The target is MazF5, a probable endoribonuclease from Mycobacterium tuberculosis. Its site is made mostly of strands and connecting loops, where an exposed tryptophan and other nonpolar side chains lie among several arginines.

Target sequence: MTALPARGEVWWCEMAEIGRRPVVVLSRDAAIPRLRRALVAPCTTTIRGLASEVVLEPGSDPIPRRSAVNLDSVESVSVAVLVNRLGRLADIRMRAICTALEVAVDCSR

The starting binder is an antibody Fv: VH: EVQLVQSGAEVKKPGSSVKVSCKASGYDITYDFMHWVRQAPGQGLEWIGEIYPLSGNTKYNQKFKDRATLTVDKSTSTAYMELSSLRSEDTAVYYCARQLMWDLHDDDNVWGQGTLVTVSS VL: DIQMTQSPSSVSASVGDRVTITCKASQSGAIYVAWYQQKPGKSPKLLIYKGSGLQSGVPSRFSDSGSGTDFTLTISSLQPEDFATYFCQQHTRYPVTFGGGTKVEIK

This is the structural model for those sequences.
Amino acid sequence: MTALPARGEVWWCEMAEIGRRPVVVLSRDAAIPRLRRALVAPCTTTIRGLASEVVLEPGSDPIPRRSAVNLDSVESVSVAVLVNRLGRLADIRMRAICTALEVAVDCSR
Amino acid sequence: EVQLVQSGAEVKKPGSSVKVSCKASGYDITYDFMHWVRQAPGQGLEWIGEIYPLSGNTKYNQKFKDRATLTVDKSTSTAYMELSSLRSEDTAVYYCARQLMWDLHDDDNVWGQGTLVTVSS
Amino acid sequence: DIQMTQSPSSVSASVGDRVTITCKASQSGAIYVAWYQQKPGKSPKLLIYKGSGLQSGVPSRFSDSGSGTDFTLTISSLQPEDFATYFCQQHTRYPVTFGGGTKVEIK
């Protein structure tokens, strides 16, 4: 039995249309068991250098390859597609991710 | 340099088991799937299954589910594939391969050199 | 399971020829296909991958195309190092499946 995902965790997400890729869980912990869904941002190995991206490094972050968390591509997924946990990001990474999300959704307006 | 180095060739009798090792170097295996694929002489490639080293979670091709066992020893960075109840049609080169399903690049798509397993009576 | 039917099983060609290899998936949907080259006695080597965007390290003579159920690998001008066996692979759905292979031989 896989434990429920929690905010700041990195999970392998498996969806038929996009295959397998790591995602960062963004949802607050209290919402996940009630909704059985999580807001996630995907990790990609194509790094574009956008302010809406956060680069994760193997050895420092629980990710197998250098990749970017893409906050322009946030989506809601069922917890059922979050099948293997990689680990939890450090708080400084989550603060950077929140800043990148603010850029992606233009919170400064 | 990322490398996967497999154990040497084996000759086995029908009904026995074989355990092939695959030692990884140049990366941390903990967070990436390891796959096993085989190729019978003159034939195509056949996926056996995969293992996620952090959890030990596995997925198998249904054809092999009752006979194949994938394991990992993270402390030695070594993956293992065991195939039991061997038959002559199990004669093949067995490969380990790093991650086959995410953002493939030639630098990150690494295969072991292969291990010939011959099953003969 | 998604079966990948690869054709032709072999082709005889000369240096400079254009070679086209086809894989057909048994089911429709979002199928992502990788192409591998394998030389005798060696493990497969990834040539091209359609799912990740830019592909580096692949010589420009290699290209892929396709959608739905039909996928192709094209070698626009065959070079001596290209004589090998080629496989397609789908990796979107379990189990991972490969085409039967196409041996490209010198004429």

All structures here are computed, and each change in binding reflects how a structure prediction model rates that variant's interface, not a measurement. Numbering is sequential along each chain, with antibody residues marked heavy or light. Each design is made from and compared with the parent, the best design so far.

For heavy Phe33→Gln, in CDR-H1, the model expects binding to hold. The phenyl ring lies against target Trp12, Arg20 and Asn84. Glutamine still reaches the first two, which may be enough to stand in for the ring. The starting design remains the parent.

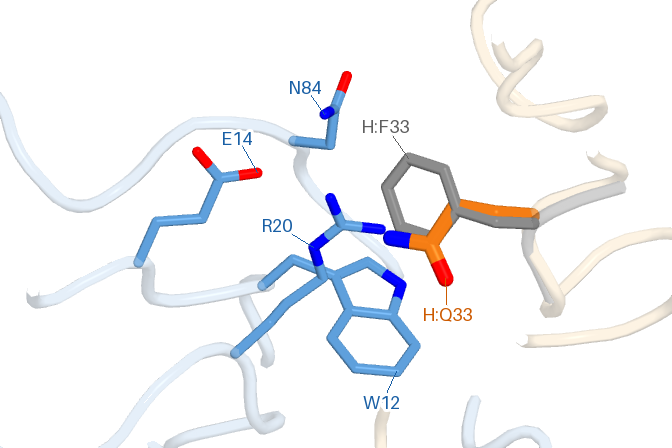
Heavy Phe33→Gln, with the old side chain gray, the new one orange, and target Trp12, Glu14, Arg20 and Asn84 blue. Throughout, dashed lines are the polar contacts of just the one model drawn; the text goes by what most predictions agree on, which may be fewer bonds.

Given heavy Glu50→Asp, in CDR-H2, the model expects greatly diminished binding. Glutamate forms a salt bridge with target Arg20, and with aspartate the antibody can no longer be placed reliably. Since the charge is unchanged, the likely problem is reach, aspartate being one methylene shorter.

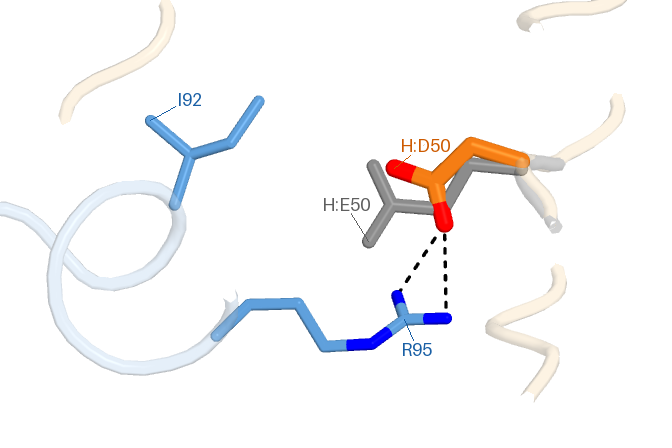
Heavy Glu50→Asp, with the old binder overlaid on the new pose and target Ile92 and Arg95 drawn.

Another CDR-H2 mutation, heavy Tyr52→Ser, is predicted to weaken binding severely. Tyrosine rests against target Trp12, Asn84 and Arg85 and hydrogen-bonds to the backbone of that arginine. Serine is presumably too small to do either job, though the variant's pose is too uncertain to inspect.

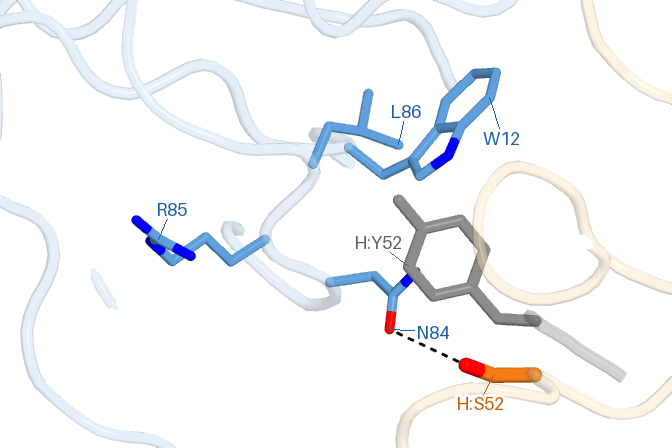
Heavy Tyr52→Ser beside target Trp12, Asn84, Arg85 and Leu86.

Introduced into the parent, heavy Pro53→Ala produces a large predicted gain in binding. Neither residue makes a lasting contact with the target, and heavy Asp108 loses its contact with target Arg65, so the contacts offer no explanation. Removing proline's backbone constraint may let CDR-H2 settle better. This design becomes the parent.

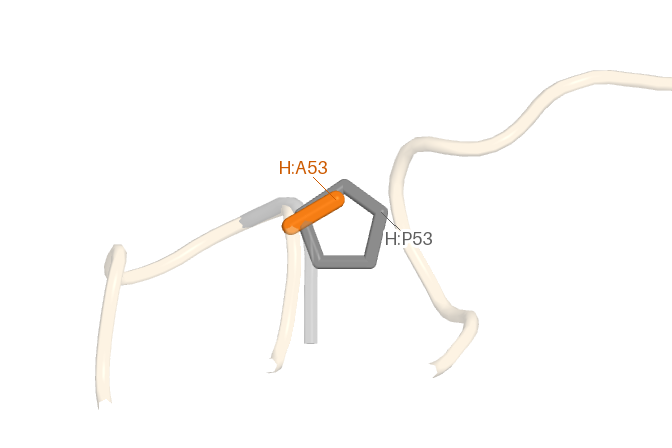
Heavy Pro53→Ala, with no target residue near enough to draw.

For the variant with heavy Asn57→Asp, heavy Leu104→Pro and light Tyr94→Asn, we'd expect binding on par with the parent's. Heavy 57 gives up its hydrogen bond to target Asn84, light 94 gives up one to target Arg20, and heavy 104 stays off the target. Both bonds may be dispensable, although the mutations could offset one another. None is kept.

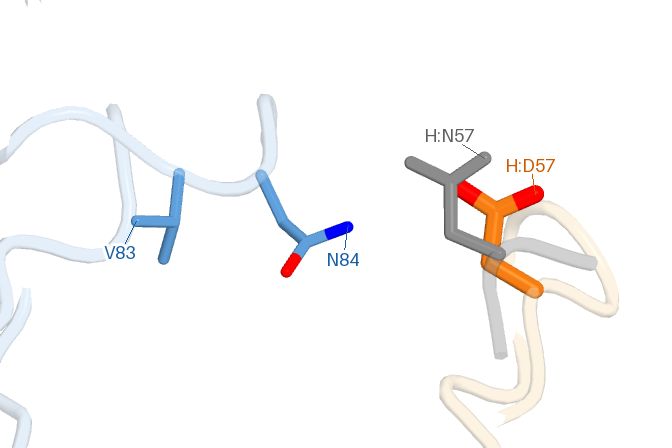
Heavy Asn57→Asp beside target Val83 and Asn84.

For heavy Asp28→Ser, heavy Gln99→Met and light Gly51→Ala together, the model expects binding to rise. Heavy Gln99 only grazes target Arg20, and none of the new residues, in CDR-H1, CDR-H3 and CDR-L2 respectively, engages the target consistently. The benefit may lie in loop conformation, and it cannot be assigned to any one mutation. All three pass into the new parent.

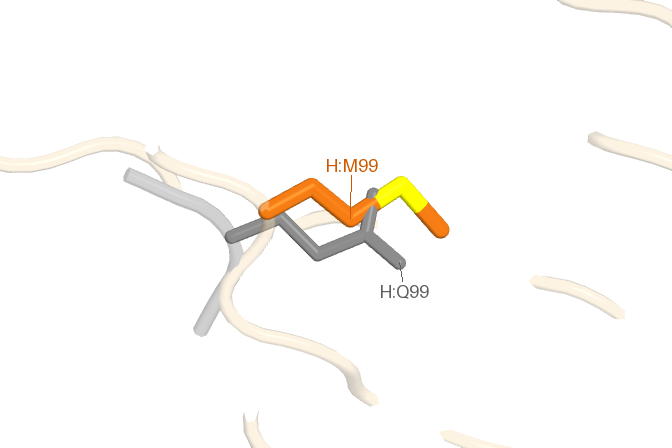
Heavy Gln99→Met, with no target residue in drawing range.

Given heavy Leu100→Thr, in CDR-H3, the model expects diminished binding. Both side chains touch target Trp12, but the smaller, polar threonine may suit these nonpolar surroundings less well. Further along the loop, heavy Asp107 loses a salt bridge to target Arg65. Leucine stays.

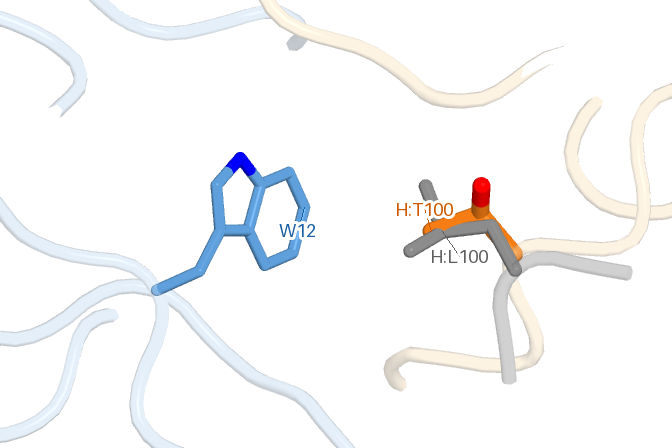
Heavy Leu100→Thr beside target Trp12.

An acidic substitution in CDR-H1, heavy Phe33→Glu, is predicted to weaken binding sharply. Glutamate gains a salt bridge to target Arg20 and a hydrogen bond to target Asn84, but loses the ring's contact with target Trp12. Heavy Tyr31 also shifts away from target Trp12, Ile63 and Pro64. Because the similarly sized glutamine is tolerated, a charge here probably costs more than the salt bridge repays.

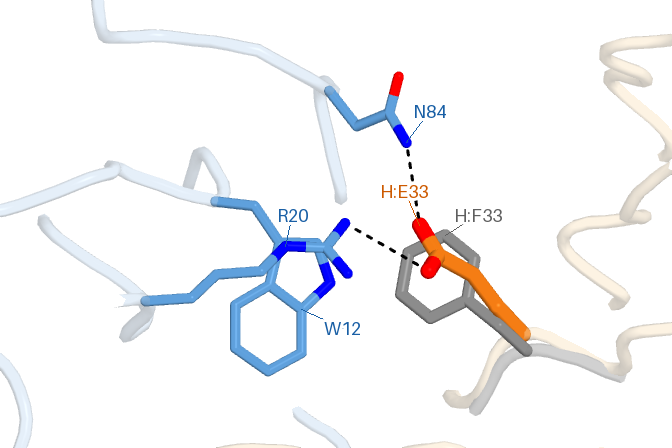
Heavy Phe33→Glu near target Trp12, Arg20 and Asn84, with the old binder overlaid on the new pose.

Introduced into the parent, light Tyr94→Leu produces no net change in predicted binding. This CDR-L3 tyrosine hydrogen-bonds to target Arg20, whereas leucine finds no regular partner. With the position tested alone, we can more safely infer that the bond adds little. The parent is unchanged.

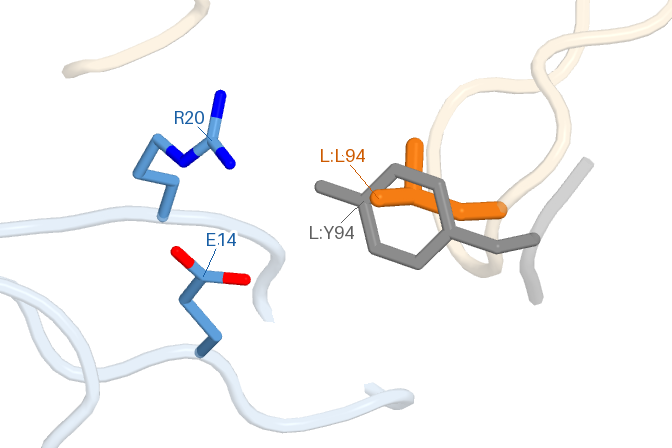
Light Tyr94→Leu beside target Glu14 and Arg20.

For the variant with heavy Tyr31→Trp, heavy Asp103→Glu and light Thr92→Trp, we'd expect binding much like the parent's. Heavy Trp31 covers the same patch as tyrosine and adds a hydrogen bond to the backbone of target Leu86. Heavy Glu103 keeps hydrogen bonds to target Thr45 but trades the salt bridge with target Arg21 for contact with target Thr44. Light Trp92 leans on target Ala16 and Glu17, where threonine only brushes the former. The added bulk brings no overall advantage and is not kept.

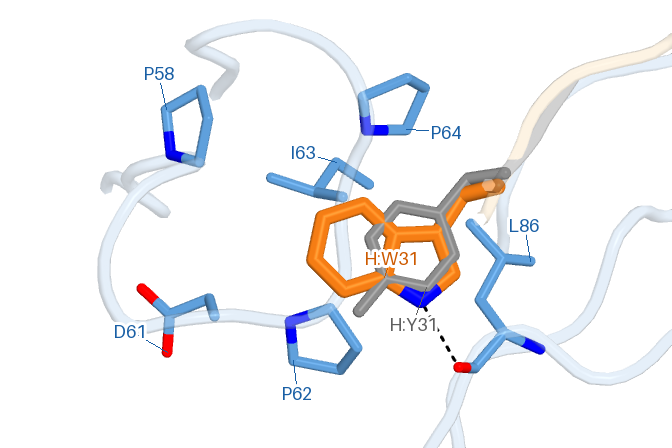
Heavy Tyr31→Trp among target Pro58, Asp61, Pro62, Ile63, Pro64 and Leu86.

For heavy Trp102→Val, the model expects binding to fall. This CDR-H3 tryptophan nestles among target Arg21, Pro22, Cys43, Thr45, Ile63, Pro64, Arg65 and Ser67, and hydrogen-bonds to the cysteine's backbone. Valine touches only target Arg20 and Arg21, probably leaving much of that space unfilled.

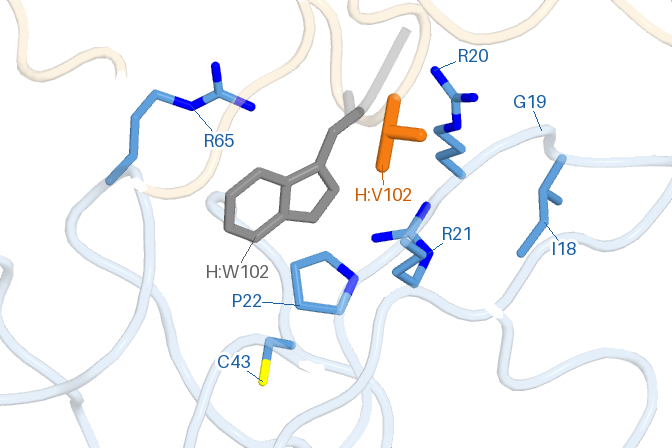
Heavy Trp102→Val with target residues including Arg20, Arg21, Pro22, Cys43 and Arg65.

Given heavy Leu54→Phe, in CDR-H2, the model expects reduced binding. Leucine sits against target Leu86, while phenylalanine only skims target Arg85 and Leu86. Both are hydrophobic, so the difference is probably shape, with the larger, flat ring fitting less closely.

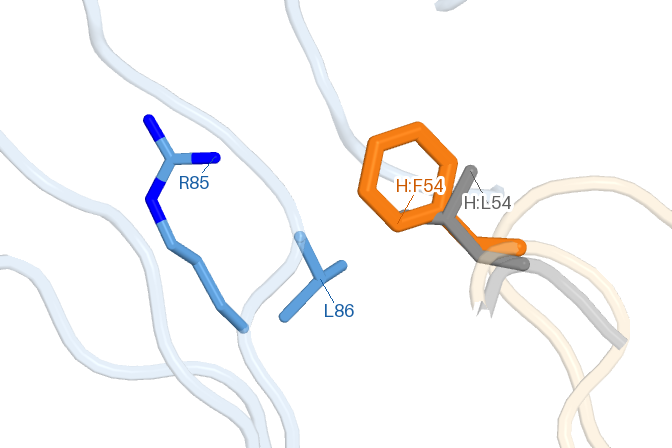
Heavy Leu54→Phe beside target Arg85 and Leu86.

An aliphatic substitution in CDR-H1, heavy Tyr31→Leu, is predicted to leave binding as it is. Leucine preserves the contacts with target Pro62, Ile63, Pro64 and Leu86, and its backbone still hydrogen-bonds to target Trp12, so a ring seems unnecessary. The salt bridge from heavy Asp107 to target Arg65 disappears here too, suggesting that its loss alone need not be costly. The parent keeps tyrosine.

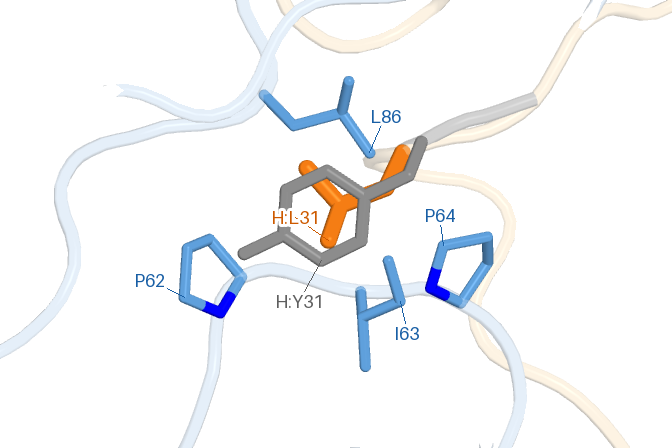
Heavy Tyr31→Leu among target Pro62, Ile63, Pro64 and Leu86.

Introduced into the parent, heavy Phe33→Asp produces a predicted loss in binding. Aspartate scarcely reaches target Trp12 and Asn84 and loses target Arg20, while heavy Tyr31 shifts much as it does with glutamate. This supports the idea that a carboxylate here unsettles CDR-H1.

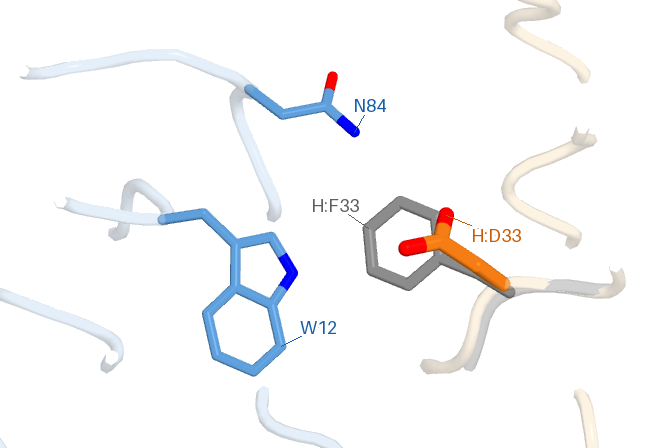
Heavy Phe33→Asp near target Trp12 and Asn84, with the old binder overlaid on the new pose.

For the variant with heavy Tyr31→Val, heavy Leu100→Ile and heavy Trp102→Tyr, we'd expect weaker binding than the parent's. Valine loses contact with target Pro62, and isoleucine with target Trp12. The new tyrosine hydrogen-bonds to target Ser67 but lacks tryptophan's bond to the target Cys43 backbone and its contacts with target Ile63, Pro64 and Arg65. This design alone cannot separate the three effects.

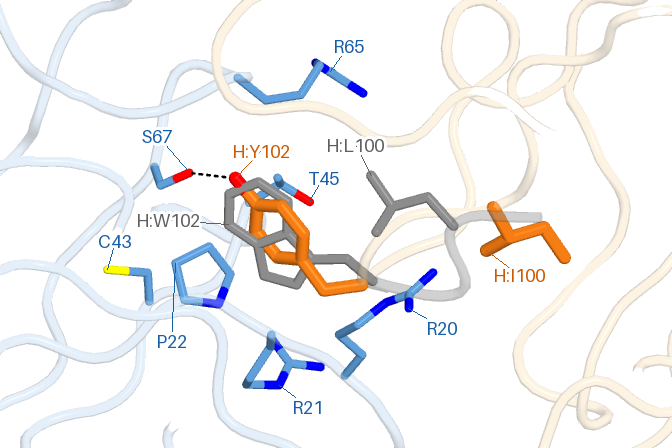
Heavy Trp102→Tyr and Leu100→Ile with target residues including Arg21, Cys43, Thr45, Arg65 and Ser67.

For heavy Leu100→Ile alone, the model expects binding to hold, and the parent stands. Contact with target Trp12 is lost without evident cost, so set beside threonine, this suggests that hydrophobic character matters more than that particular contact. It also points to heavy 31, heavy 102 or the combination as the source of the preceding loss.

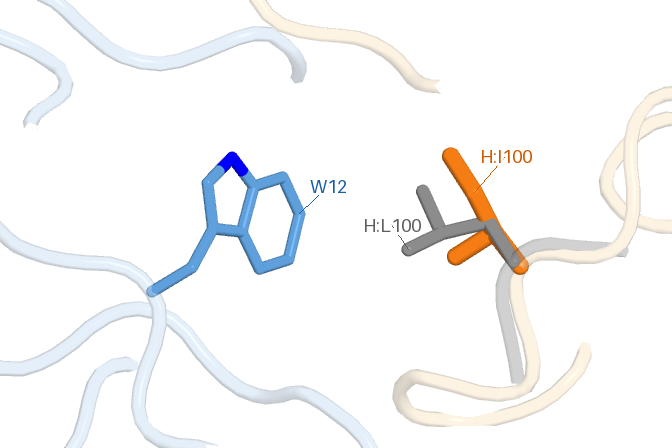
Heavy Leu100→Ile beside target Trp12.

Given light Pro95→Thr, in CDR-L3, the model expects improved binding. Neither residue holds a contact with the target, but the surrounding interface rearranges. Light Ala30 gains a backbone-to-backbone hydrogen bond with target Glu17, and light Ile31 meets target Glu14, while light Tyr32 and Tyr94 release target Glu17 and Arg20 respectively. A less constrained loop may let the light chain seat better. This design becomes the parent.

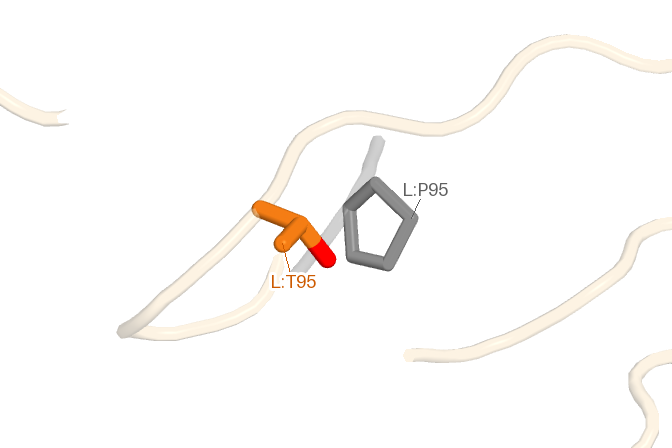
Light Pro95→Thr, with no target residue close enough to show.

An amide substitution in CDR-H1, heavy Phe33→Asn, is predicted to weaken binding greatly. Asparagine loses target Trp12 and Asn84 and only grazes target Arg20, and heavy Tyr52 comes away from target Arg85. Charge therefore cannot be the whole story at this position. What phenylalanine and glutamine share is firm contact with target Trp12, which is probably the real requirement.

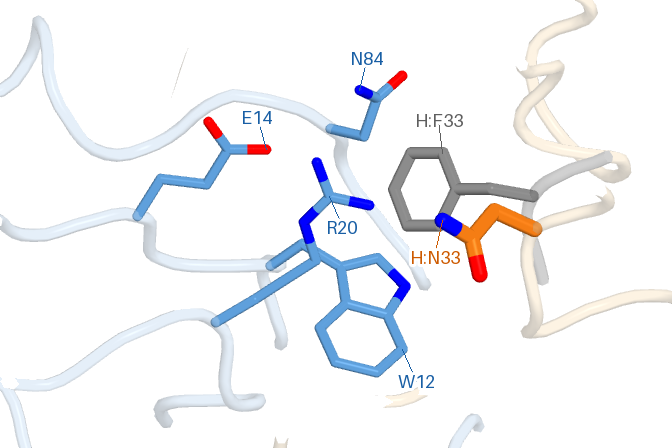
Heavy Phe33→Asn beside target Trp12, Glu14, Arg20 and Asn84.

The best design overall carries heavy Asp28→Ser, Pro53→Ala and Gln99→Met with light Gly51→Ala and Pro95→Thr. Its interface is modelled with confidence, and its predicted binding is far better than the starting design's.

Final sequence: VH: EVQLVQSGAEVKKPGSSVKVSCKASGYSITYDFMHWVRQAPGQGLEWIGEIYALSGNTKYNQKFKDRATLTVDKSTSTAYMELSSLRSEDTAVYYCARMLMWDLHDDDNVWGQGTLVTVSS VL: DIQMTQSPSSVSASVGDRVTITCKASQSGAIYVAWYQQKPGKSPKLLIYKASGLQSGVPSRFSDSGSGTDFTLTISSLQPEDFATYFCQQHTRYTVTFGGGTKVEIK

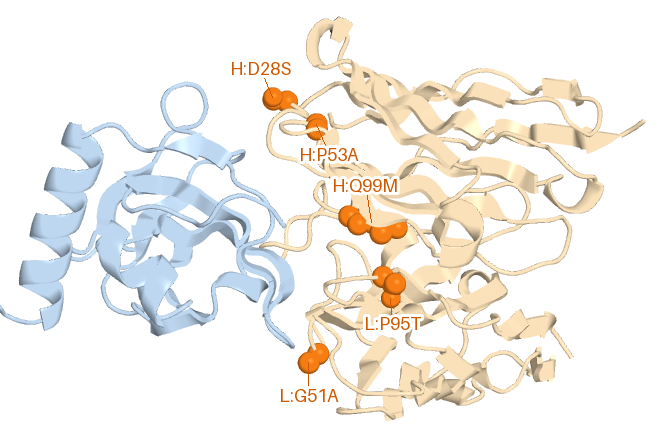
The final complex, with the target pale blue, the binder pale orange and side chains that differ from the start as orange spheres.

The predictions favor a binder whose heavy chain carries the interface. It wants phenylalanine at heavy 33 (glutamine is tolerated) and tyrosine at heavy 52 against target Trp12, a glutamate at heavy 50 to reach target Arg20, leucine at heavy 54 against target Leu86, and tryptophan at heavy 102 between target Pro22, Cys43 and Pro64. Heavy 31 accepts tyrosine or leucine, heavy 100 accepts leucine or isoleucine, and light 94 is permissive. The predictions argue against acids or asparagine at heavy 33, smaller side chains at heavy 50, 52 or 102, phenylalanine at heavy 54 and threonine at heavy 100. Every predicted gain comes from loop positions without lasting target contacts, two of them prolines, so the favored approach is to preserve the contact residues and vary the neighbors that position them.